The binder covered a surface formed by several strands of the target, an adjoining helix and neighbouring loops, where leucine, valine and methionine side chains lay among threonines and charged residues. The target was a putative beta-lactamase-inhibitor-like PepSY-like domain-containing protein from the Bacteroidota/Chlorobiota group, and the binder was a helical miniprotein of 80 residues. All structures and binding effects described here were computed, and none was measured.

Target sequence: MKTKNLLIALLLFSFTAFAQQVNVPKSAKDAFSKLYPKATEVKWDKENQGYEASFKLNGKDMSVIFDKDGKVMETETAIEISQLPKGVEKYVMDNFKGYKITGAAKIVKANGEELFEAEITKGKEKKDLFFDKNGKPEKKDVNKESEKENEKEEDEKD

Starting binder sequence: SKNVSPEEKERMKRKLYKRARRVLPDEFPYLVKLYRKLKKKKEKGEKDELLEQQIQVAKHNIPAEHQHYVKKYEEILALN

In silico complex, binder last:
């Protein structure tokens, strides 16, 4: 009499293979290859705002988010701790007792907004803190966009 | 590079900026700001690979039909 063991095996195989695929648009892949031709260890993920490539370039961890048309929506690049904005170290000392800064990154958004991420560590505890270009924590500062536009206009006239 | 007066160079940049920002109201001013920052870095003898990469990304985000504004701006910057 016939058995159904083969059907069970086929179902398991098909389900597993399908669940891990990320369909990245050609426009995003092409943009990535043009911008980062020497990138290694590239991994793609789907994000709410687009398609994220995580990779290494010259030994530094980087990530870039593309929209469906291949526009860069956000970049994140590892930086030296000394490149964090003035005031970040004091903020950590004052508000996070026993933590030290152990990593830094610069985030640039499509509109040119810059954020800085400080990784802080106390033993095995790690936290990621975010600062604007002026060293103010988080994006609660409502005046950042106005300041940037004024600087653009004044700099052009110089 | 070609020799033009500093005043003529500034006039050319201002004219291009006004035209480009009509269709690139955020993107072109941002690119100009990055190039001015790079100029200041070079005058101090400093290298900034992150800034150079930001410029490449900013140029990439400009639509193909408007890339001629980027090319023209870079040509003006090369004038001395």
């Amino acid at each position: 009499m016939k058995t159904k063991n083969l059907l069970i095996a086929l179902l398991l195989f098909s389900f597993t293979a399908f669940a891990q695929q990320v369909n990245v648009p050609k426009s995003a892949k092409d943009a990535f290859s043009k911008l980062y031709p020497k990138a290694t260890e590239v991994k793609w993920d789907k994000e709410n705002q687009g398609y994220e490539a995580s990779f290494k370039l010259n030994g530094k961890d980087m990530s870039v988010i593309f929209d469906k048309d291949g526009k860069v929506m956000e970049t994140e690049t590892a930086i030296e701790i000394s490149q964090l904005p003035k005031g970040v170290e004091k903020y950590v000392m004052d508000n996070f007792k026993g933590y030290k800064i152990t990593g830094a990154a610069k985030i640039v958004k499509a509109n040119g907004e810059e954020l800085f991420e400080a990784e802080i560590t106390k033993g095995k505890e790690k936290k990621d803190l975010f600062f604007d270009k002026n060293g103010k924590p988080e994006k609660k500062d409502v005046n950042k966009e106005s300041e940037k536009e004024n600087e653009k206009e004044e700099d052009e006239k110089d | 590079s070609k020799n033009v007066s500093p005043e003529e160079k500034e006039r050319m940049k201002r004219k291009l900026y006004k035209r480009a920002r009509r269709v690139l109201p955020d993107e072109f001013p941002y690119l100009v700001k990055l190039y001015r920052k790079l100029k200041k870095k070079k005058e101090k003898g400093e290298k900034d690979e992150l800034l150079e990469q930001q410029i490449q990304v900013a140029k990439h985000n400009i639509p193909a039909e408007h890339q001629h504004y980027v090319k023209k701006y870079e040509e003006i910057l090369a004038l001395n």

In the starting model, the binder's third helix presented Leu50, Gln53, Gln54, Val57, His60 and Asn61 to this surface, while Tyr30 of its second helix rested on target Gly112. Each round introduced replacements into the parent sequence, meaning the best design up to that point. Residues belong to the binder unless identified as the target's.

Round 1 changed glutamine 53 to valine and glutamine 54 to phenylalanine, both in the third helix. Gln53 had rested against target Tyr36, while Gln54 had touched target Val108 and formed hydrogen bonds with target Lys106 and Glu114. Predicted affinity was much lower, and the starting design remained the parent. The variant could not be placed reliably on the target. Phenylalanine cannot reproduce the amide's hydrogen bonds, and valine is less favourable in a helix, so either replacement may have contributed.

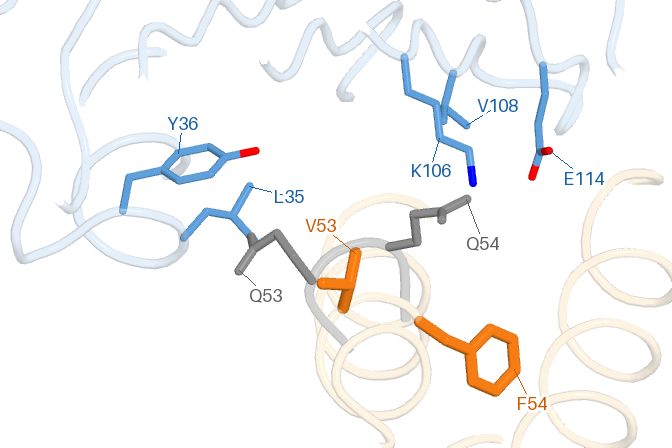
Glutamine 53 to valine and glutamine 54 to phenylalanine, with old side chains in gray, new ones in orange, and target Leu35, Tyr36, Lys106, Val108 and Glu114 in blue. Dashes in these pictures mark polar contacts in a single prediction; the discussion ignores those that don't recur across predictions.

Round 2 altered two loop residues that had no stable contact with the target, proline 25 to lysine and alanine 64 to valine. The pair gave much higher predicted affinity and was carried forward. Neither new side chain engaged the target consistently, but the binder shifted and Tyr30 came to lie against target Val108. Altered loop geometry may have helped the helices settle on the surface, although the effects of the two replacements were not separated.

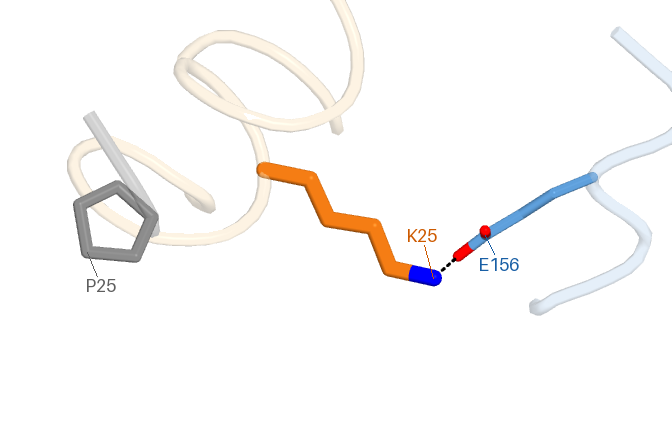
Proline 25 to lysine, with the earlier binder superimposed on the new pose and target Glu156 drawn.

Round 3 combined arginine 19 to leucine, glutamine 53 to methionine and glutamate 65 to glutamine. Arg19 in the first helix and Glu65 in a loop lacked lasting contacts, whereas Gln53 now touched target Tyr36 and hydrogen-bonded to the backbone of target Leu35. Predicted affinity was higher, and all three replacements entered the parent sequence. Met53 exchanged the glutamine's contacts for packing against target Met62, and the other two positions stayed unengaged. A flexible, nonpolar side chain plausibly suited that hydrophobic neighbour, but the gain could not be assigned to it alone.

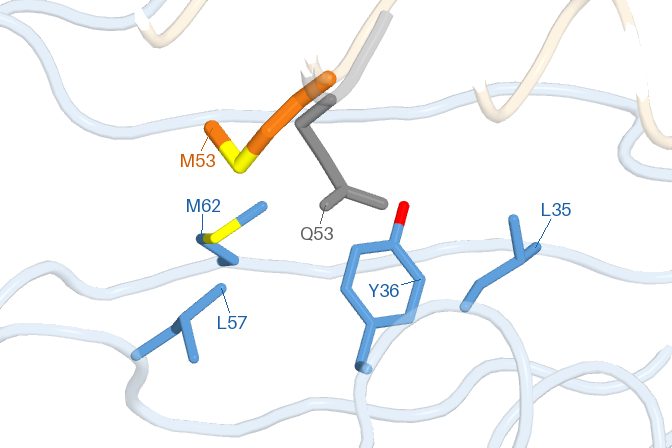
Glutamine 53 to methionine, with target Leu35, Tyr36, Leu57 and Met62.

In round 4, the replacements were valine 57 to tryptophan and asparagine 61 to valine. Val57 had sat against target Val72 and Thr75, and Asn61 had lain on target Lys71 and Val72, hydrogen-bonding to the latter's backbone. The variant was set aside with far lower predicted affinity. No dependable binding arrangement emerged. Tryptophan may have been too bulky for the site, and valine at position 61 offered no side-chain group for the hydrogen bond.

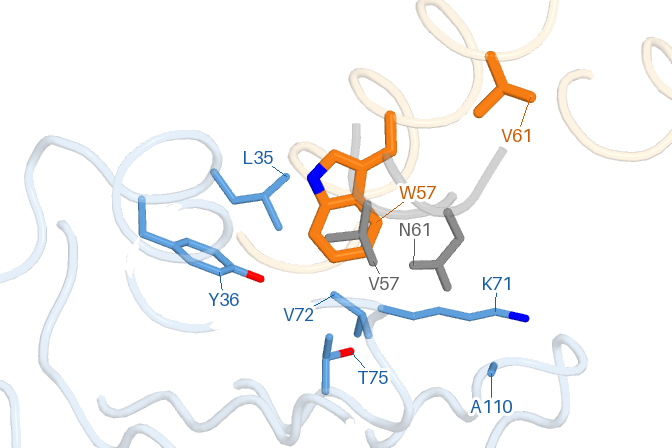
Valine 57 to tryptophan and asparagine 61 to valine, overlaid on the parent's pose near target Lys71, Val72 and Thr75.

Round 5 changed glutamate 27 to arginine, at a second-helix position without a persistent target partner. Predicted affinity was essentially unchanged, and the parent sequence was retained. Arg27 found no partner either, which probably explains why reversing the charge mattered so little.

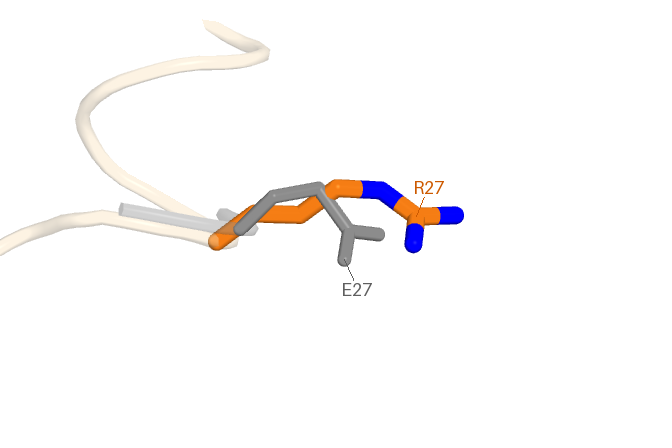
Glutamate 27 to arginine, with no target residue near enough to be shown.

Round 6 changed valine 57 to serine, replacing the side chain that met target Val72 and Thr75. This made predicted affinity much lower, so valine stayed. Ser57 only grazed those residues and target Leu35 and Tyr36, and a new backbone hydrogen bond between Asn61 and target Lys71 did not compensate. As a lone replacement, it tied the loss to position 57, most likely because a small polar group could not supply the valine's nonpolar packing.

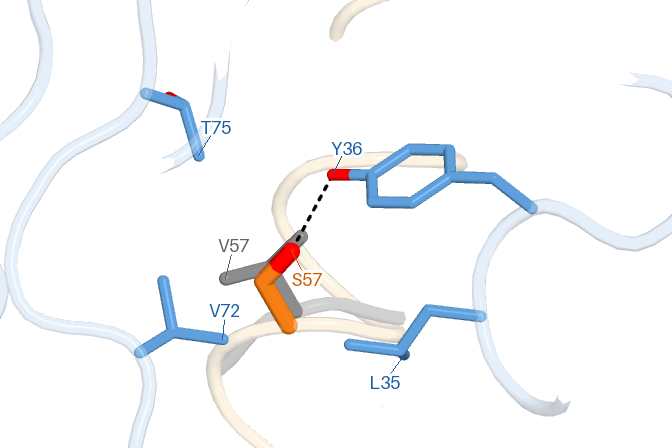
Valine 57 to serine, with target Leu35, Tyr36, Val72 and Thr75.

Round 7 brought together valine 57 to isoleucine, histidine 60 to leucine and tyrosine 73 to histidine. Val57 had contacted target Val72 and Thr75, and His60 had rested on target Ala31 and Leu35 while hydrogen-bonding to the backbone of target Gly70. Tyr73, in the fourth helix, had no regular contact. Predicted affinity was far lower than for the parent, which was kept. The variant's placement was too uncertain to define contacts. Leucine cannot make the histidine's hydrogen bond and isoleucine may have crowded its site, but neither explanation was tested separately.

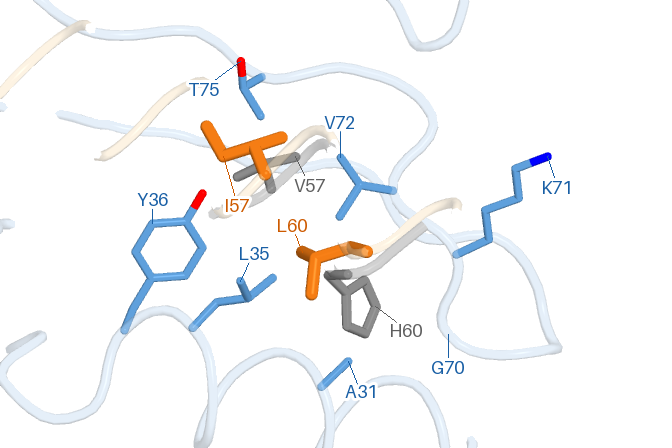
Histidine 60 to leucine and valine 57 to isoleucine, overlaid on the parent's pose with target Ala31, Leu35, Gly70, Val72 and Thr75.

Round 8 comprised arginine 21 to lysine, lysine 39 to arginine and histidine 60 to arginine, in the first, second and third helices respectively. Only His60 had engaged the target, at its Ala31, Leu35 and Gly70. Much lower predicted affinity ruled out the combination, and modelling gave no reliable complex. Since the other exchanges were conservative, a reasonable but unproven inference was that a long, charged arginine fitted poorly where the compact ring had been.

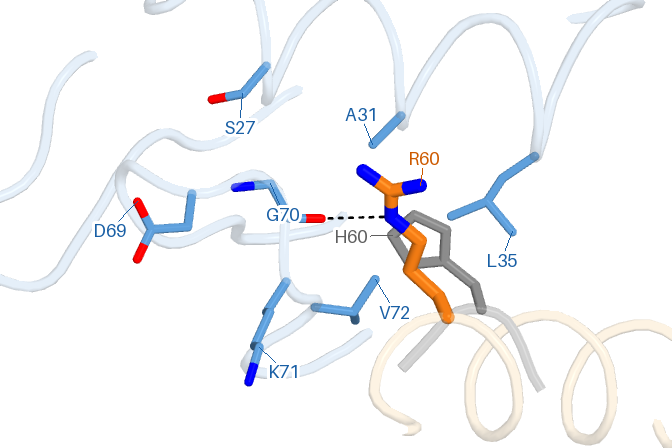
Histidine 60 to arginine, with target residues including Ala31, Leu35, Asp69 and Gly70.

Round 9 joined arginine 21 to lysine with lysine 39 to methionine and leucine 50 to valine. Of the original residues, only Leu50 had a steady partner, target Thr77. Predicted affinity came out much lower, and none of the replacements was adopted. Val50 still reached target Thr77 and the other two remained unengaged, but the binder moved. Tyr30 left target Val108 and met target Asn111, Leu34 met target Gly112, and Glu49 met target Asn58, while Lys33 drew away from the like-charged target Lys133. The shorter valine may have encouraged a less favourable seating, though these contacts did not establish a cause.

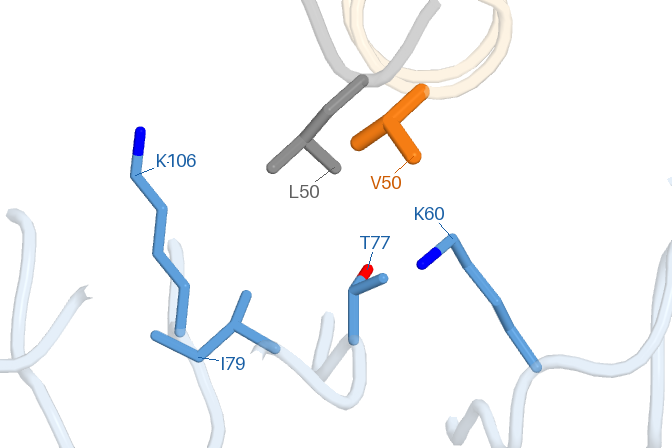
Leucine 50 to valine, with target Lys60, Thr77, Ile79 and Lys106.

Round 10 changed adjacent third-helix residues, glutamine 56 to methionine and valine 57 to methionine. Gln56 had only brushed target Leu35, whereas Val57 had been seated on target Val72 and Thr75. The parent sequence stood, as the variant's predicted affinity was far lower. Met56 lay against target Leu35 and Tyr36, and Met57 touched target Tyr36 and Thr75 but no longer target Val72. Lys33 again moved away from target Lys133. Losing the valine's compact fit may have outweighed the added hydrophobic contact.

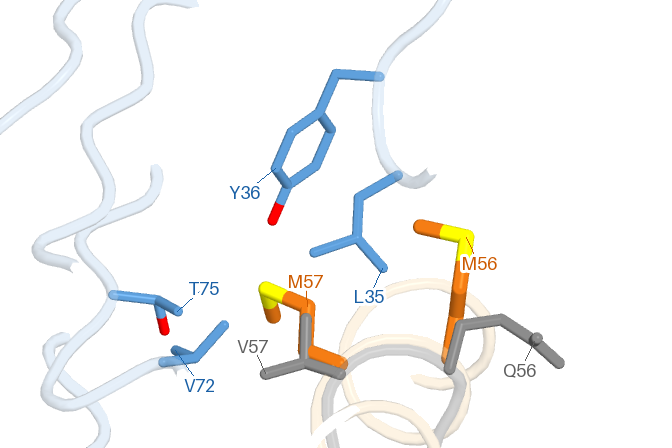
Glutamine 56 to methionine and valine 57 to methionine, with target Leu35, Tyr36, Val72 and Thr75.

Round 11 changed glutamate 43 to alanine, at a second-helix site with no sustained target contact. The replacement yielded higher predicted affinity and joined the parent sequence. Ala43 made no stable contact either, and Tyr30 lost its packing against target Val108, so the interface offered no clear explanation. Alanine's preference for helices, or the removal of a negative charge, may have helped indirectly.

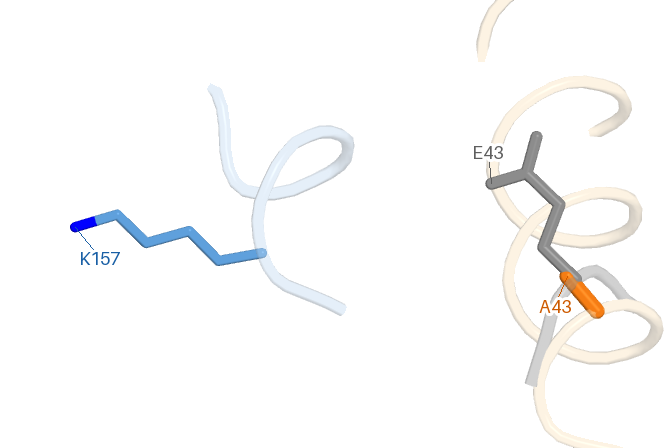
Glutamate 43 to alanine, with target Lys157.

In round 12, the replacement was asparagine 3 to lysine, at a loop position near the amino terminus that had not engaged the target. Predicted affinity was much lower, and asparagine was retained. Lys3 also lacked a consistent partner, although a salt bridge appeared between Glu27 and target Lys71. The contacts did not account for the loss.

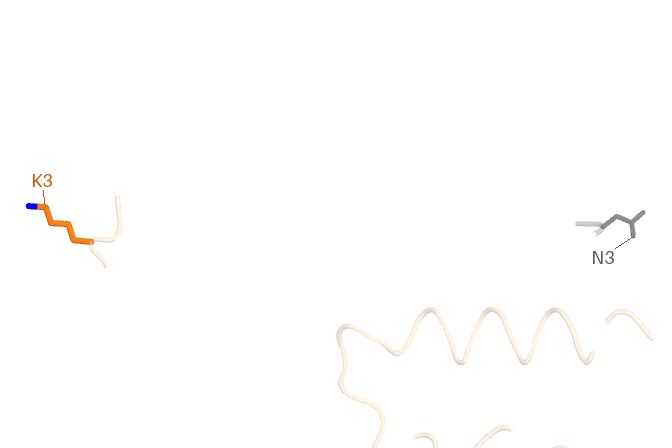
Asparagine 3 to lysine, with the earlier binder superimposed on the new pose and no target residue within drawing range.

Round 13 paired lysine 33 to serine with leucine 38 to tyrosine, at second-helix positions that had no lasting target contacts in the current parent. The variant had lower predicted affinity and was not kept. Neither new residue engaged the target, but the binder shifted, bringing Tyr30 against target Val108 and into a hydrogen bond with target Glu114. These gains left the decline unexplained, and disturbed packing within the binder was only one possibility.

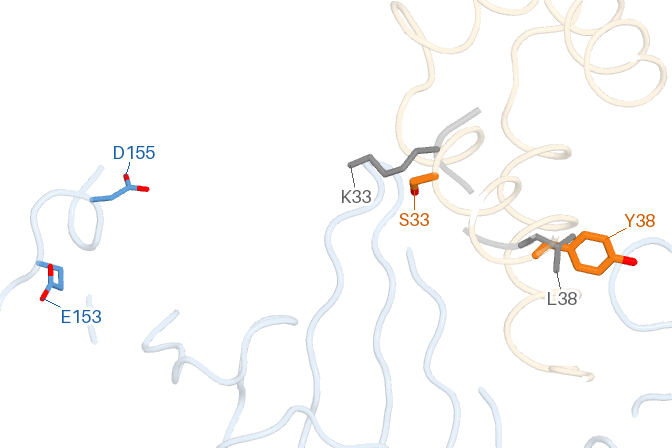
Lysine 33 to serine and leucine 38 to tyrosine, with target Glu153 and Asp155.

Round 14 changed glutamine 54 to asparagine and asparagine 61 to glutamate. In the parent, Gln54 touched target Val108, and Asn61 lay on target Lys71 and Val72 with a hydrogen bond to the latter's backbone. Predicted affinity proved far lower, and both replacements were dropped. The models gave no trustworthy position for the binder. Asparagine may have been too short at position 54, while glutamate at position 61 was longer, charged and unable to donate a hydrogen bond as an amide can.

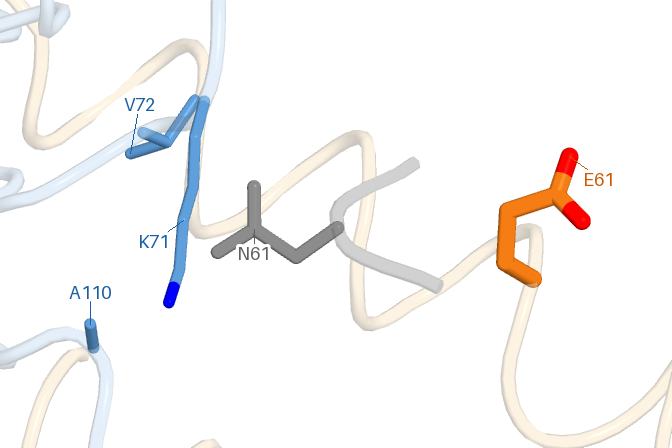
Asparagine 61 to glutamate, overlaid on the parent's pose with target Lys71, Val72 and Ala110.

Round 15 introduced arginine 11 to phenylalanine and methionine 12 to glutamate in the first helix, and glutamine 67 to lysine in the fourth. None of the original residues had a stable target partner. Lower predicted affinity left the parent sequence in place. The new residues were equally unengaged, and Tyr30 regained contact with target Val108. The interface did not reveal the cause, which may have lain in the binder's own fold.

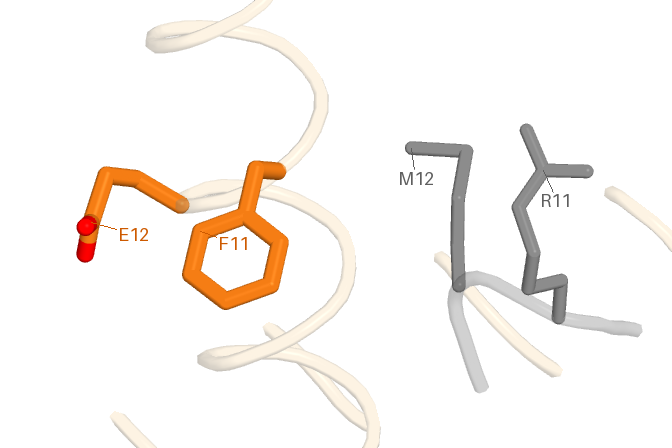
Arginine 11 to phenylalanine and methionine 12 to glutamate, in superimposed binders with no target residue close enough to draw.

Round 16 combined lysine 37 to histidine, glutamine 54 to isoleucine and histidine 60 to phenylalanine. Lys37, in the second helix, had lightly touched target Glu114, Gln54 had met target Val108, and His60 had contacted target Ala31, Leu35 and Gly70. With all three replaced, predicted affinity was much lower and the variant was discarded. Its mode of binding could not be resolved. Phenylalanine kept a ring at position 60 but lacked the nitrogen for bonding to target Gly70, a plausible cause that could not be separated from the other replacements.

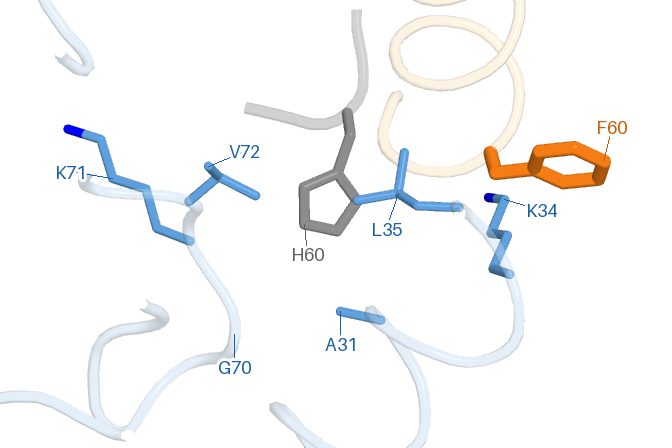
Histidine 60 to phenylalanine, overlaid on the parent's pose with target Ala31, Lys34, Leu35 and Gly70.

Round 17 changed aspartate 26 to arginine in the second helix and histidine 68 to glutamine in the fourth, neither of which had steadily touched the target. The result was far lower predicted affinity, and the parent was kept. The new side chains also lacked partners, but the binder moved, placing Tyr30 on target Val108 and Met53 on target Tyr36. These added contacts did not explain the loss, suggesting an indirect effect of charge or conformation.

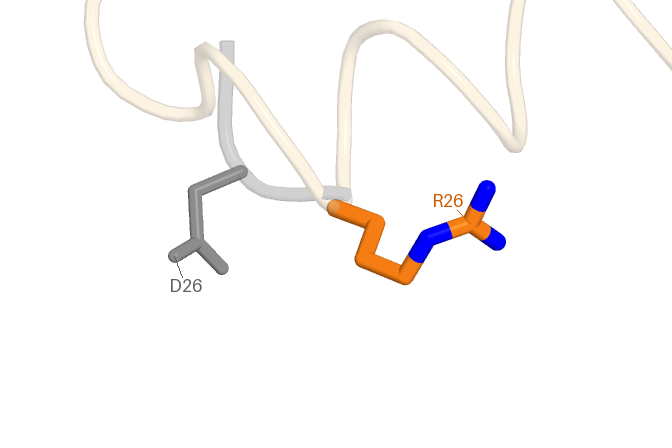
Aspartate 26 to arginine, in superimposed binders with no target residue near enough to appear.

The best design overall was the one produced in round 11, with much higher predicted affinity than the starting binder. It carried arginine 19 to leucine, proline 25 to lysine, glutamate 43 to alanine, glutamine 53 to methionine, alanine 64 to valine and glutamate 65 to glutamine. Its interface was modelled with confidence, and among the new residues only Met53 contacted the target steadily.

Final binder sequence: SKNVSPEEKERMKRKLYKLARRVLKDEFPYLVKLYRKLKKKKAKGEKDELLEMQIQVAKHNIPVQHQHYVKKYEEILALN

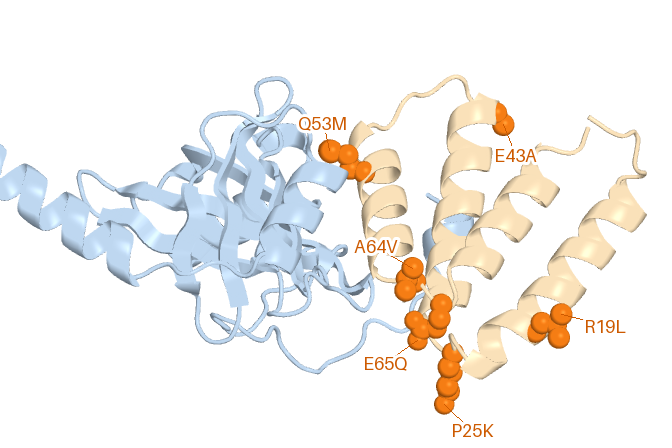
The complete final complex, with the target in pale blue, the binder in pale orange and side chains differing from the start as orange spheres.

Taken together, the predictions favoured a binder whose third helix carried the interface, supported by Tyr30 against target Gly112. Nonpolar side chains suited the earlier part of that helix, with Leu50 on target Thr77 and Lys106, Met53 on target Met62, and a compact Val57 on target Val72, while glutamine at position 54 reached target Val108. Further along, the preferred residues combined packing with hydrogen bonds to the target backbone. His60 lay on target Ala31 and Leu35 and bonded to target Gly70, and Asn61 lay on target Lys71 and Val72 and bonded to the latter.

The predictions most directly disfavoured a small polar residue at position 57. Variants with larger residues there, a shorter one at position 50, or any of the tested replacements for Gln54, His60 or Asn61 also had much lower predicted affinity, although each carried other changes. Away from the interface, the predictions favoured Ala43 and the pairing of Lys25 with Val64, and disfavoured Lys3 and the pairing of Arg26 with Gln68. Positions without target contacts therefore could not be assumed neutral, and added contacts alone were a poor guide to higher predicted affinity.